User: A tryptophan sits on a strand of my target, a HIRAN domain-containing protein from Microbacteriaceae, right where a nanobody is modelled to meet it.

The target sequence is MWPFKRRRAASSVPVGAVDLRGLESTRVRVKGTAHYVAQELRESMGGPVYVLRREPGNPHDGWALAVWWGEQRVGYVSAAKAAALSPLLDRVGDTFVVSGMGAYTNSTRLWVDLPKVPALRAFVGSRSVGGSSTF

The starting nanobody is EVQLVESGGGVVQPGGSLRLSCAASGSIFSLYYMAWYRQAPGKQRELVALITSGGKAYSADSVKGRFTISRVNAKDTVYLQMNSLRPEDTALYYCYMFDPETGYLNSYWGQGTLVTVSS

Computed backbone of the complex, before any changes:
């Protein structure tokens, strides 16, 4: 059965995405890019904005946090960082906007800015009923 | 307003060819990466082909050698030439336009054009 609904062109972040770019962050390398980014595109991928997507159904890691650039999966957050962040992220959504850095001439490395745990905890608390934050 | 309009889909026999077109309006087309995605019933949407603003083209492994993406910036149009079509190529094909400098903030989808490969 083909879908009946058609998508219109869109110019913004996905509906329901949580923007984390204002939080104190640490820039980390995206893992697994060699697997997800085609060889001929590796110096042309990435940019200043990424989307993190939670994958709670990932058969290898229930804390998995996928990294997307546009509609292309480009890798994952490391298992250690995902384990620290994903329990907190799950309290506020499943799709998140972060800043980062793309590839450039002679480099295929992609980078994302992950919120530091204290900043993310405060952010989550400020959005929860019955909590307050000095963010 | 940015709009993407796909055309060229239809019904074709195995081994046949189709050429999809996607006309863009409301943007500086030459600055964008363009791509074709497809989605078949019960499957996740997948990248088929991508062409950078500089004209560097990629086709996914499942279609490499059969499908070729191209662009004509003077016409604000991206194309997908689909040769040696197979039943498994049956899907709704979507045009995607993406600004590499602003990332996700300036990206757009077309409405899709249906390709059916059957005998």
């Amino acid at each position: 059965m083909w879908p009946f609904k058609r998508r219109r062109a869109a110019s913004s972040v996905p509906v329901g995405a949580v923007d984390l770019r204002g939080l104190e962050s640490t820039r980390v390398r995206v893992k697994g890019t060699a697997h997800y980014v085609a060889q001929e595109l590796r110096e042309s991928m990435g940019g200043p904005v990424y989307v993190l997507r939670r994958e709670p159904g990932n058969p290898h890691d229930g804390w998995a946090l996928a990294v997307w650039w546009g509609e292309q999966r480009v890798g994952y957050v490391s298992a250690a960082k995902a384990a620290a962040l994903s329990p907190l992220l799950d309290r506020v959504g499943d799709t998140f906007v972060v800043s980062g850095m793309g590839a450039y001439t002679n480099s295929t490395r992609l980078w994302v800015d992950l919120p530091k745990v204290p900043a993310l905890r405060a952010f989550v608390g400020s959005r929860s009923v019955g909590g307050s934050s000095t963010f | 307003e940015v709009q993407l309009v796909e055309s060229g889909g239809g019904v074709v026999q195995p081994g046949g060819s189709l050429r999809l077109s996607c006309a863009a309006s409301g943007s500086i087309f030459s600055l964008y990466y363009m791509a074709w995605y497809r989605q078949a019933p019960g499957k996740q949407r997948e990248l088929v082909a991508l062409i950078t603003s500089g004209g560097k083209a990629y086709s996914a492994d499942s279609v490499k050698g059969r499908f070729t993406i191209s662009r004509v910036n003077a016409k604000d149009t991206v194309y997908l030439q689909m040769n040696s079509l197979r039943p498994e190529d049956t899907a709704l094909y979507y045009c995607y336009m993406f600004d590499p400098e602003t990332g996700y903030l300036n990206s757009y989808w077309g409405q899709g054009t249906l390709v059916t490969v059957s005998s």

Reply: That is the target's Trp69, with each chain numbered sequentially rather than by an antibody scheme. All structures and binding effects here come from computation, not experiment. Each design is compared with the baseline, the best design so far.

User: The binder's Tyr96, in CDR3, rests against the target's Gly70 and Glu71. What does p.Tyr96Arg do?

Reply: It is predicted to weaken binding greatly, leaving no reliable pose. Arginine could in principle pair with Glu71, but the flat ring probably matters more.

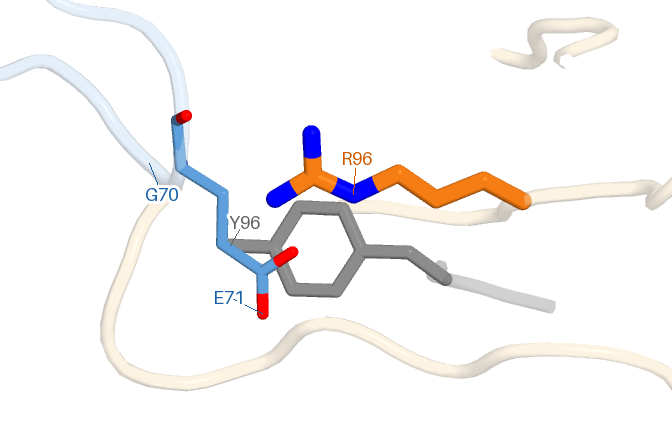
p.Tyr96Arg beside Gly70 and Glu71, with the old side chain gray, the new one orange and target residues blue. Dashes in these pictures mark polar contacts in a single prediction; some don't hold up in repeat predictions, and the text doesn't count them.

User: Tyr33 in CDR1 touches the target's Ser44 and Trp69 and hydrogen-bonds to the Ser44 backbone. What about p.Tyr33His?

Reply: This design is a poorer predicted binder, with an uncertain placement. Histidine is aromatic but shorter, so it may fail to span both partners.

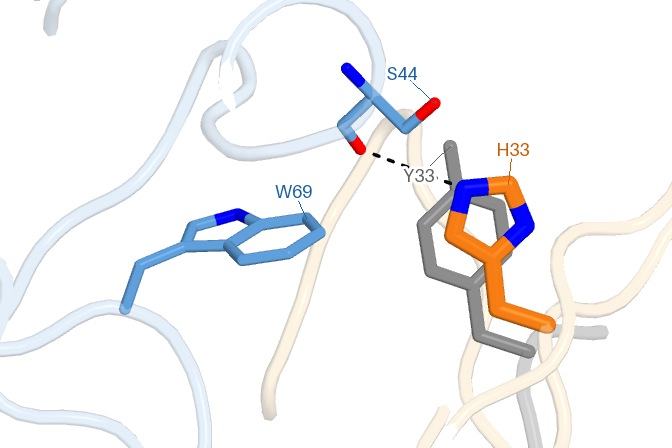
p.Tyr33His with the target's Ser44 and Trp69.

User: Leu105 in CDR3 only grazes the target's Ser12, Val13 and Arg21. How does p.Leu105Lys fare?

Reply: The mutation is predicted to be very harmful, and no dependable pose emerges. A positive charge may be unwelcome beside the target's valine and arginine.

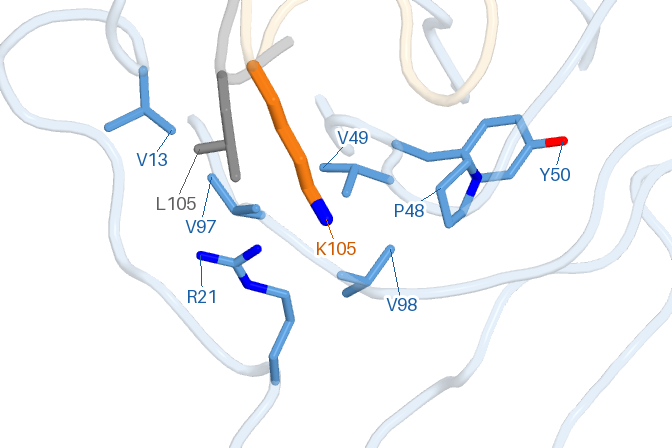
p.Leu105Lys laid onto the baseline pose, near the target's Val13, Arg21, Val49 and Val97.

User: And p.Thr102Pro? That CDR3 threonine just brushes the target's Val49.

Reply: Predicted binding falls sharply, with no settled arrangement. So faint a contact hardly explains it; proline may distort the loop by restricting its backbone.

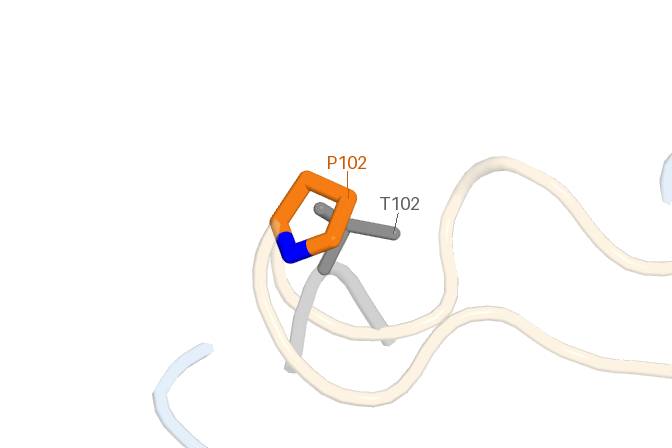
p.Thr102Pro, with no target residue close enough to draw.

User: Back at Leu105, with its light contacts to the target's Ser12, Val13 and Arg21, what about p.Leu105Tyr?

Reply: It is a much poorer predicted binder and cannot be placed reliably. Since lysine also fares badly, the position seems to suit a moderately sized, nonpolar side chain.

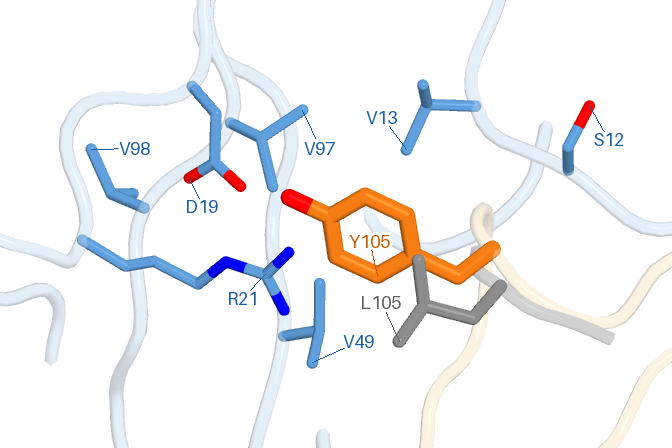
p.Leu105Tyr laid onto the baseline pose, near the target's Ser12, Val13, Arg21 and Val97.

User: What if p.Tyr96Ser replaces the ring lying against the target's Gly70 and Glu71?

Reply: That is predicted to be harmful, and the pose is doubtful. Serine keeps a hydroxyl but, like arginine, lacks the aromatic face that presumably covers this turn.

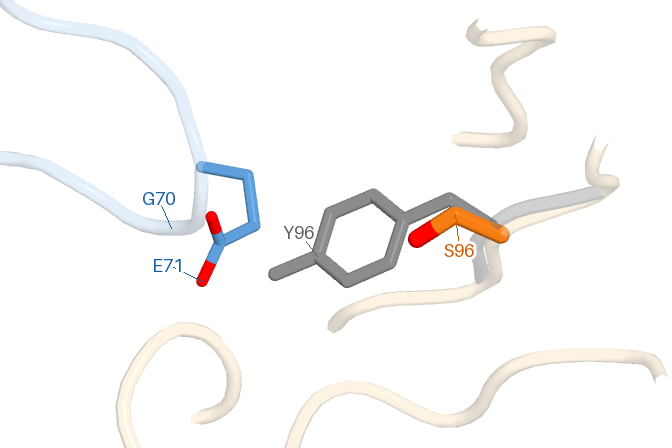
p.Tyr96Ser laid onto the baseline pose, beside the target's Gly70 and Glu71.

User: Gly103 in CDR3 makes only glancing contact with the target's Trp69. What follows from p.Gly103Leu?

Reply: A large loss of predicted binding, with no trustworthy pose. Leucine may be too bulky for the space beside the tryptophan.

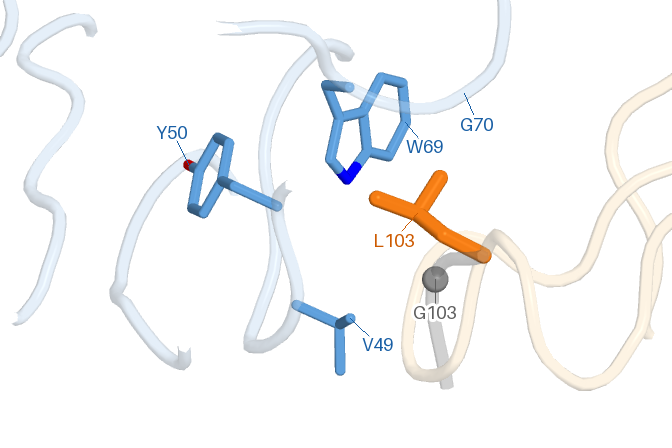
p.Gly103Leu among the target's Val49, Tyr50, Trp69 and Gly70.

User: Tyr58 in CDR2 lies against the target's Ala38, Glu40 and Leu41. How about p.Tyr58Arg?

Reply: It is predicted to weaken binding severely, and the placement becomes unclear. Any attraction to Glu40 apparently fails to replace a ring covering the nonpolar alanine and leucine.

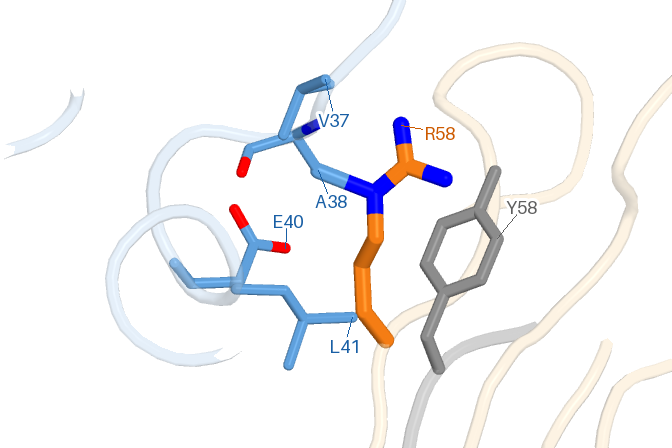
p.Tyr58Arg near the target's Val37, Ala38, Glu40 and Leu41.

User: What does p.Tyr33Lys do, at the tyrosine bridging the target's Ser44 and Trp69?

Reply: The design is a far poorer predicted binder, without a convincing pose. Lysine loses the ring altogether and fares worse than histidine, suggesting that both aromatic surface and tyrosine's reach count.

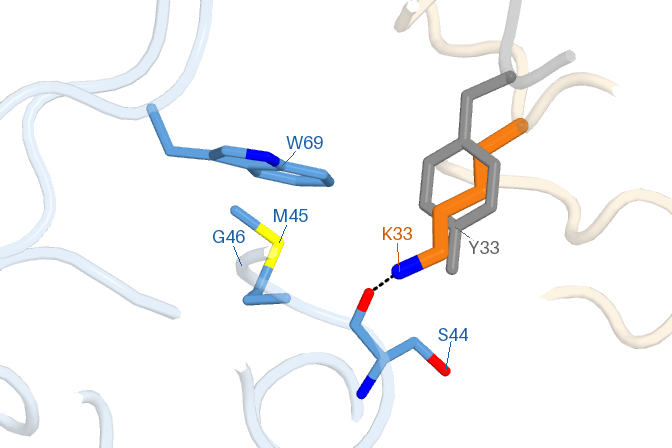
p.Tyr33Lys near the target's Ser44, Met45, Gly46 and Trp69.

User: Leu50 in CDR2 meets Leu41 on a target helix. What about p.Leu50Lys?

Reply: That mutation is predicted to be very harmful, leaving the complex ill defined. It probably forces a charge into a hydrophobic contact.

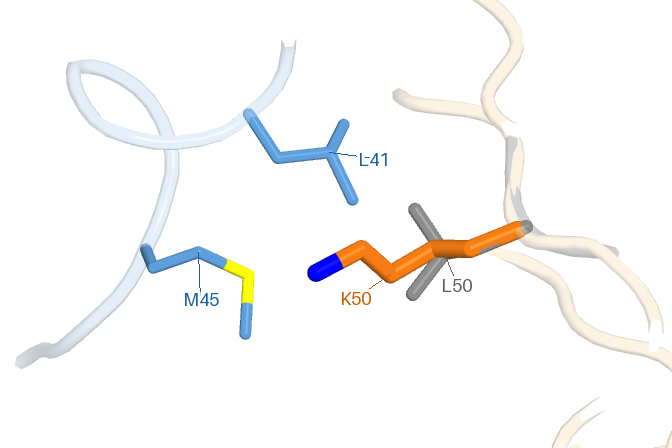
p.Leu50Lys laid onto the baseline pose, beside the target's Leu41 and Met45.

User: And the opposite charge, p.Leu50Glu, at that same contact with the target's Leu41?

Reply: Predicted binding again drops steeply, with no reliable pose. Either charge is costly, which points to a need for nonpolar contact.

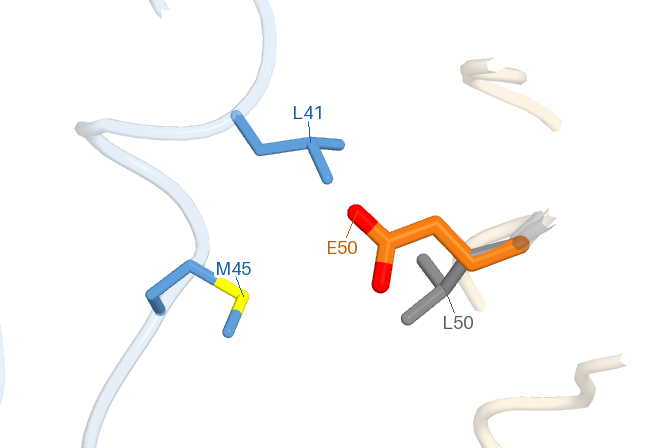
p.Leu50Glu laid onto the baseline pose, beside the target's Leu41 and Met45.

User: Tyr104 in CDR3 touches the target's Val13, Pro14, Val51 and Gly70, and hydrogen-bonds to Arg53 and Glu71. What does p.Tyr104Gln do?

Reply: It is predicted to strengthen binding greatly and becomes the baseline. Gln104 keeps the Val51 contact and hydrogen-bonds to Arg53 and the Glu71 backbone, while the binder's Leu105 gains contact with the target's Val97. The slimmer amide may satisfy these polar partners while letting the loop settle better.

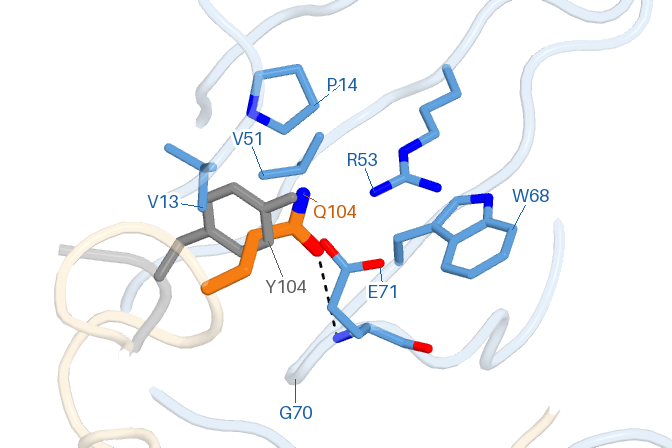
p.Tyr104Gln among the target's Val13, Pro14, Val51, Arg53, Gly70 and Glu71.

User: Gly54 in CDR2 has no lasting contact with the target. How does p.Gly54Asp fare on this baseline?

Reply: It is predicted to be helpful and is carried forward. Asp54 makes no lasting contact either, but the pose shifts. The binder's Ile28 meets the target's Arg7, Leu31 meets Arg8, and Asp99 forms a salt bridge with Arg8. Meanwhile, the binder's Glu1 and Leu4 leave Arg8 and Ala9, and Trp109 loses a backbone hydrogen bond to Ala10. The benefit looks indirect, and the contacts do not reveal how aspartate causes it.

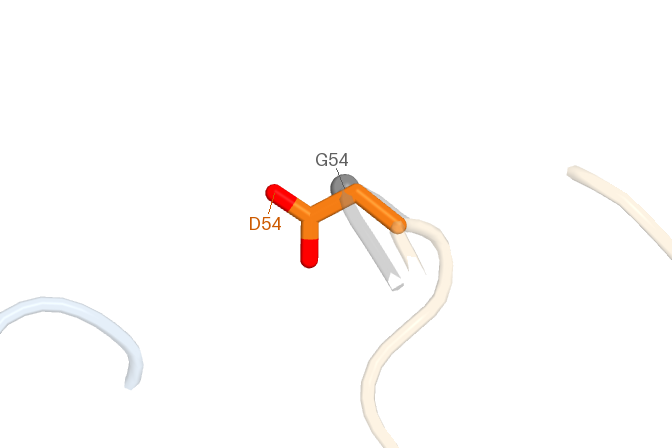
p.Gly54Asp, with no target residue close enough to draw.

User: Pro100 in CDR3 sits against the target's Trp69. What about p.Pro100Ala?

Reply: This is a poorer predicted binder. Alanine still touches Trp69, but the binder's Ile28, Leu31 and Asp99 lose their contacts with the target's Arg7 and Arg8. Proline's rigidity may hold the loop in a shape that supports them.

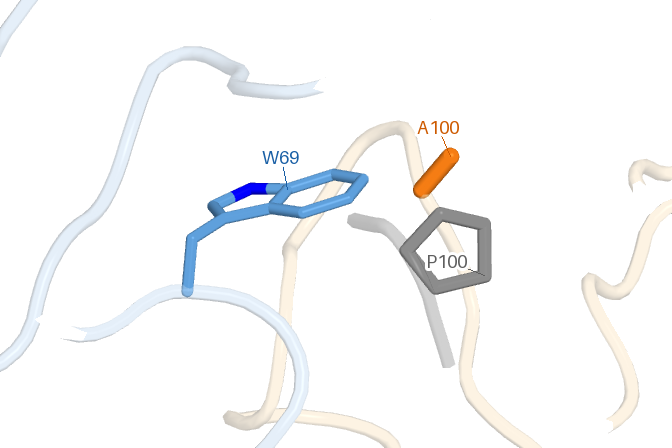
p.Pro100Ala beside the target's Trp69.

User: Ser30 in CDR1 has no consistent target contact. What happens with p.Ser30Tyr?

Reply: It is predicted to be harmless, with no clear gain, so the baseline stays. The tyrosine finds no regular partner, which probably explains why it matters so little.

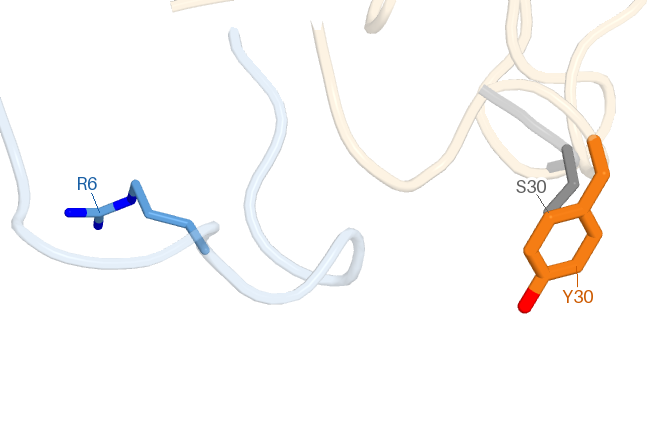
p.Ser30Tyr near the target's Arg6.

User: In this baseline, Gly103 skims the target's Trp69 and Gly70. What does p.Gly103Ala do?

Reply: The mutation is predicted to strengthen binding and joins the baseline. Ala103 now rests against Trp69. A methyl group seems to fill a space too small for leucine, though leucine was assessed on the starting design.

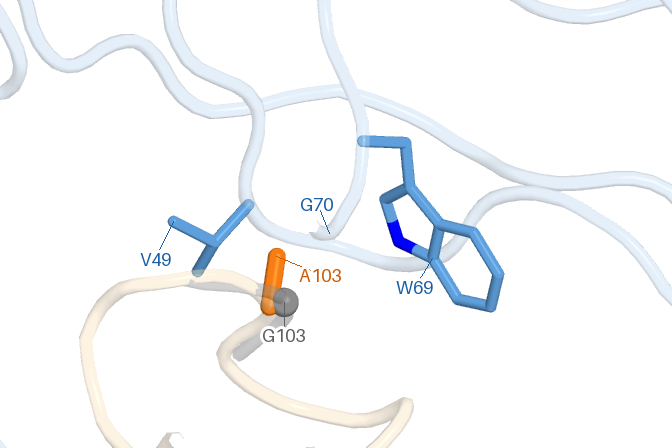
p.Gly103Ala near the target's Val49, Trp69 and Gly70.

User: Glu101 in CDR3 contacts the target's Arg8 and Pro48. How about p.Glu101Leu?

Reply: It is predicted to be harmful. Leucine keeps Pro48 but loses Arg8. The binder's Asp99 also loses its salt bridge to Arg8, Ile28 leaves the target's Arg7, and Thr102 leaves Ser11. The binder's Glu1 pairs with Arg8 instead, and Tyr108 touches Ala9. Glutamate's charge probably helps hold the target's arginine-rich segment beside CDR3.

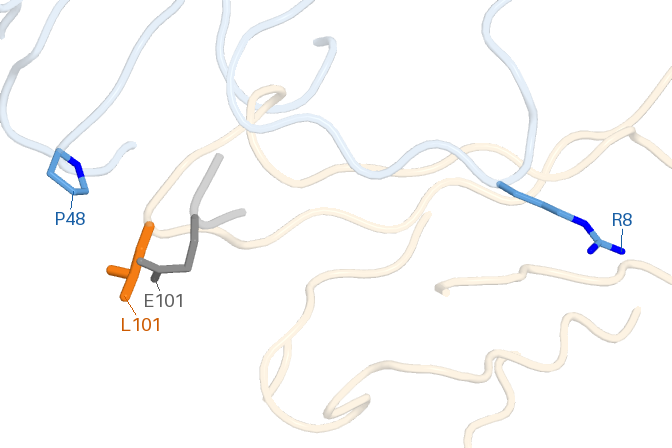
p.Glu101Leu with the target's Arg8 and Pro48.

User: Gln104 now touches the target's Val51, Trp69, Gly70 and Glu71, and hydrogen-bonds to the Gly70 backbone. What about p.Gln104Arg?

Reply: That design is a far poorer predicted binder, with no credible pose. Arginine is longer and would bring a positive charge near the target's Arg53. With tyrosine also trailing glutamine, a slim, neutral polar group seems to fit best.

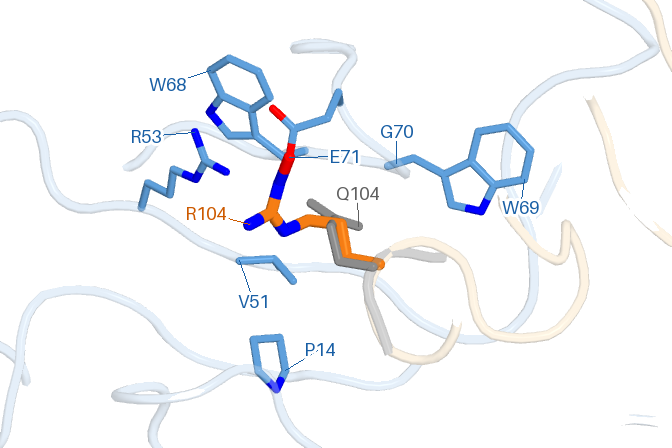
p.Gln104Arg among the target's Val51, Arg53, Trp69, Gly70 and Glu71.

User: Which design comes out best overall?

Reply: The one carrying p.Gly54Asp/p.Gly103Ala/p.Tyr104Gln. It is a far better predicted binder than the start, and its interface is modelled with confidence.

Its sequence is EVQLVESGGGVVQPGGSLRLSCAASGSIFSLYYMAWYRQAPGKQRELVALITSDGKAYSADSVKGRFTISRVNAKDTVYLQMNSLRPEDTALYYCYMFDPETAQLNSYWGQGTLVTVSS

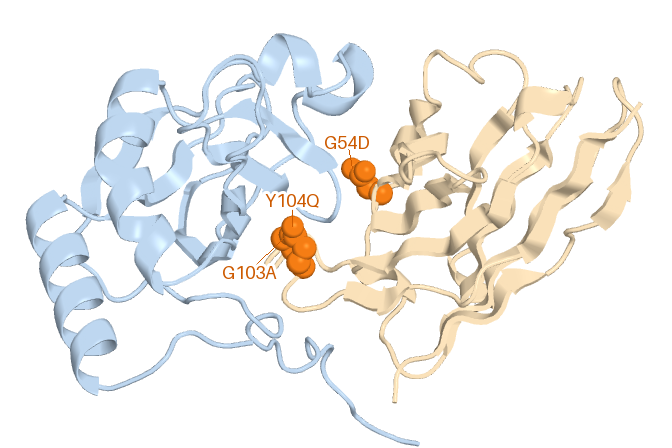
The final complex, with the target pale blue, the binder pale orange and side chains that differ from the start as orange spheres.

User: What does this target want from a binder?

Reply: The predictions favor a close fit around the target's Trp69, supplied by the binder's aromatic Tyr33 and Phe98, rigid Pro100 and small Ala103. Along the adjoining Gly70 and Glu71, they favor a ring at binder position 96 and a neutral amide at 104. The binder's Tyr37 and Trp109 also meet Glu71, though neither they nor Phe98 were varied.

The target's Leu41 is best covered by the binder's Leu50 and Tyr58, while its Val13, Val49 and Val97 suit the nonpolar Leu105. Acidic side chains appear useful near the target's Arg8, where the binder has Asp99 and Glu101, and Asp54 seems to help indirectly.

The predictions argue against charges at binder positions 50 and 105, arginine at 104, bulky replacements at 103 and 105, proline at 102, and giving up the tyrosines at 33, 58 and 96.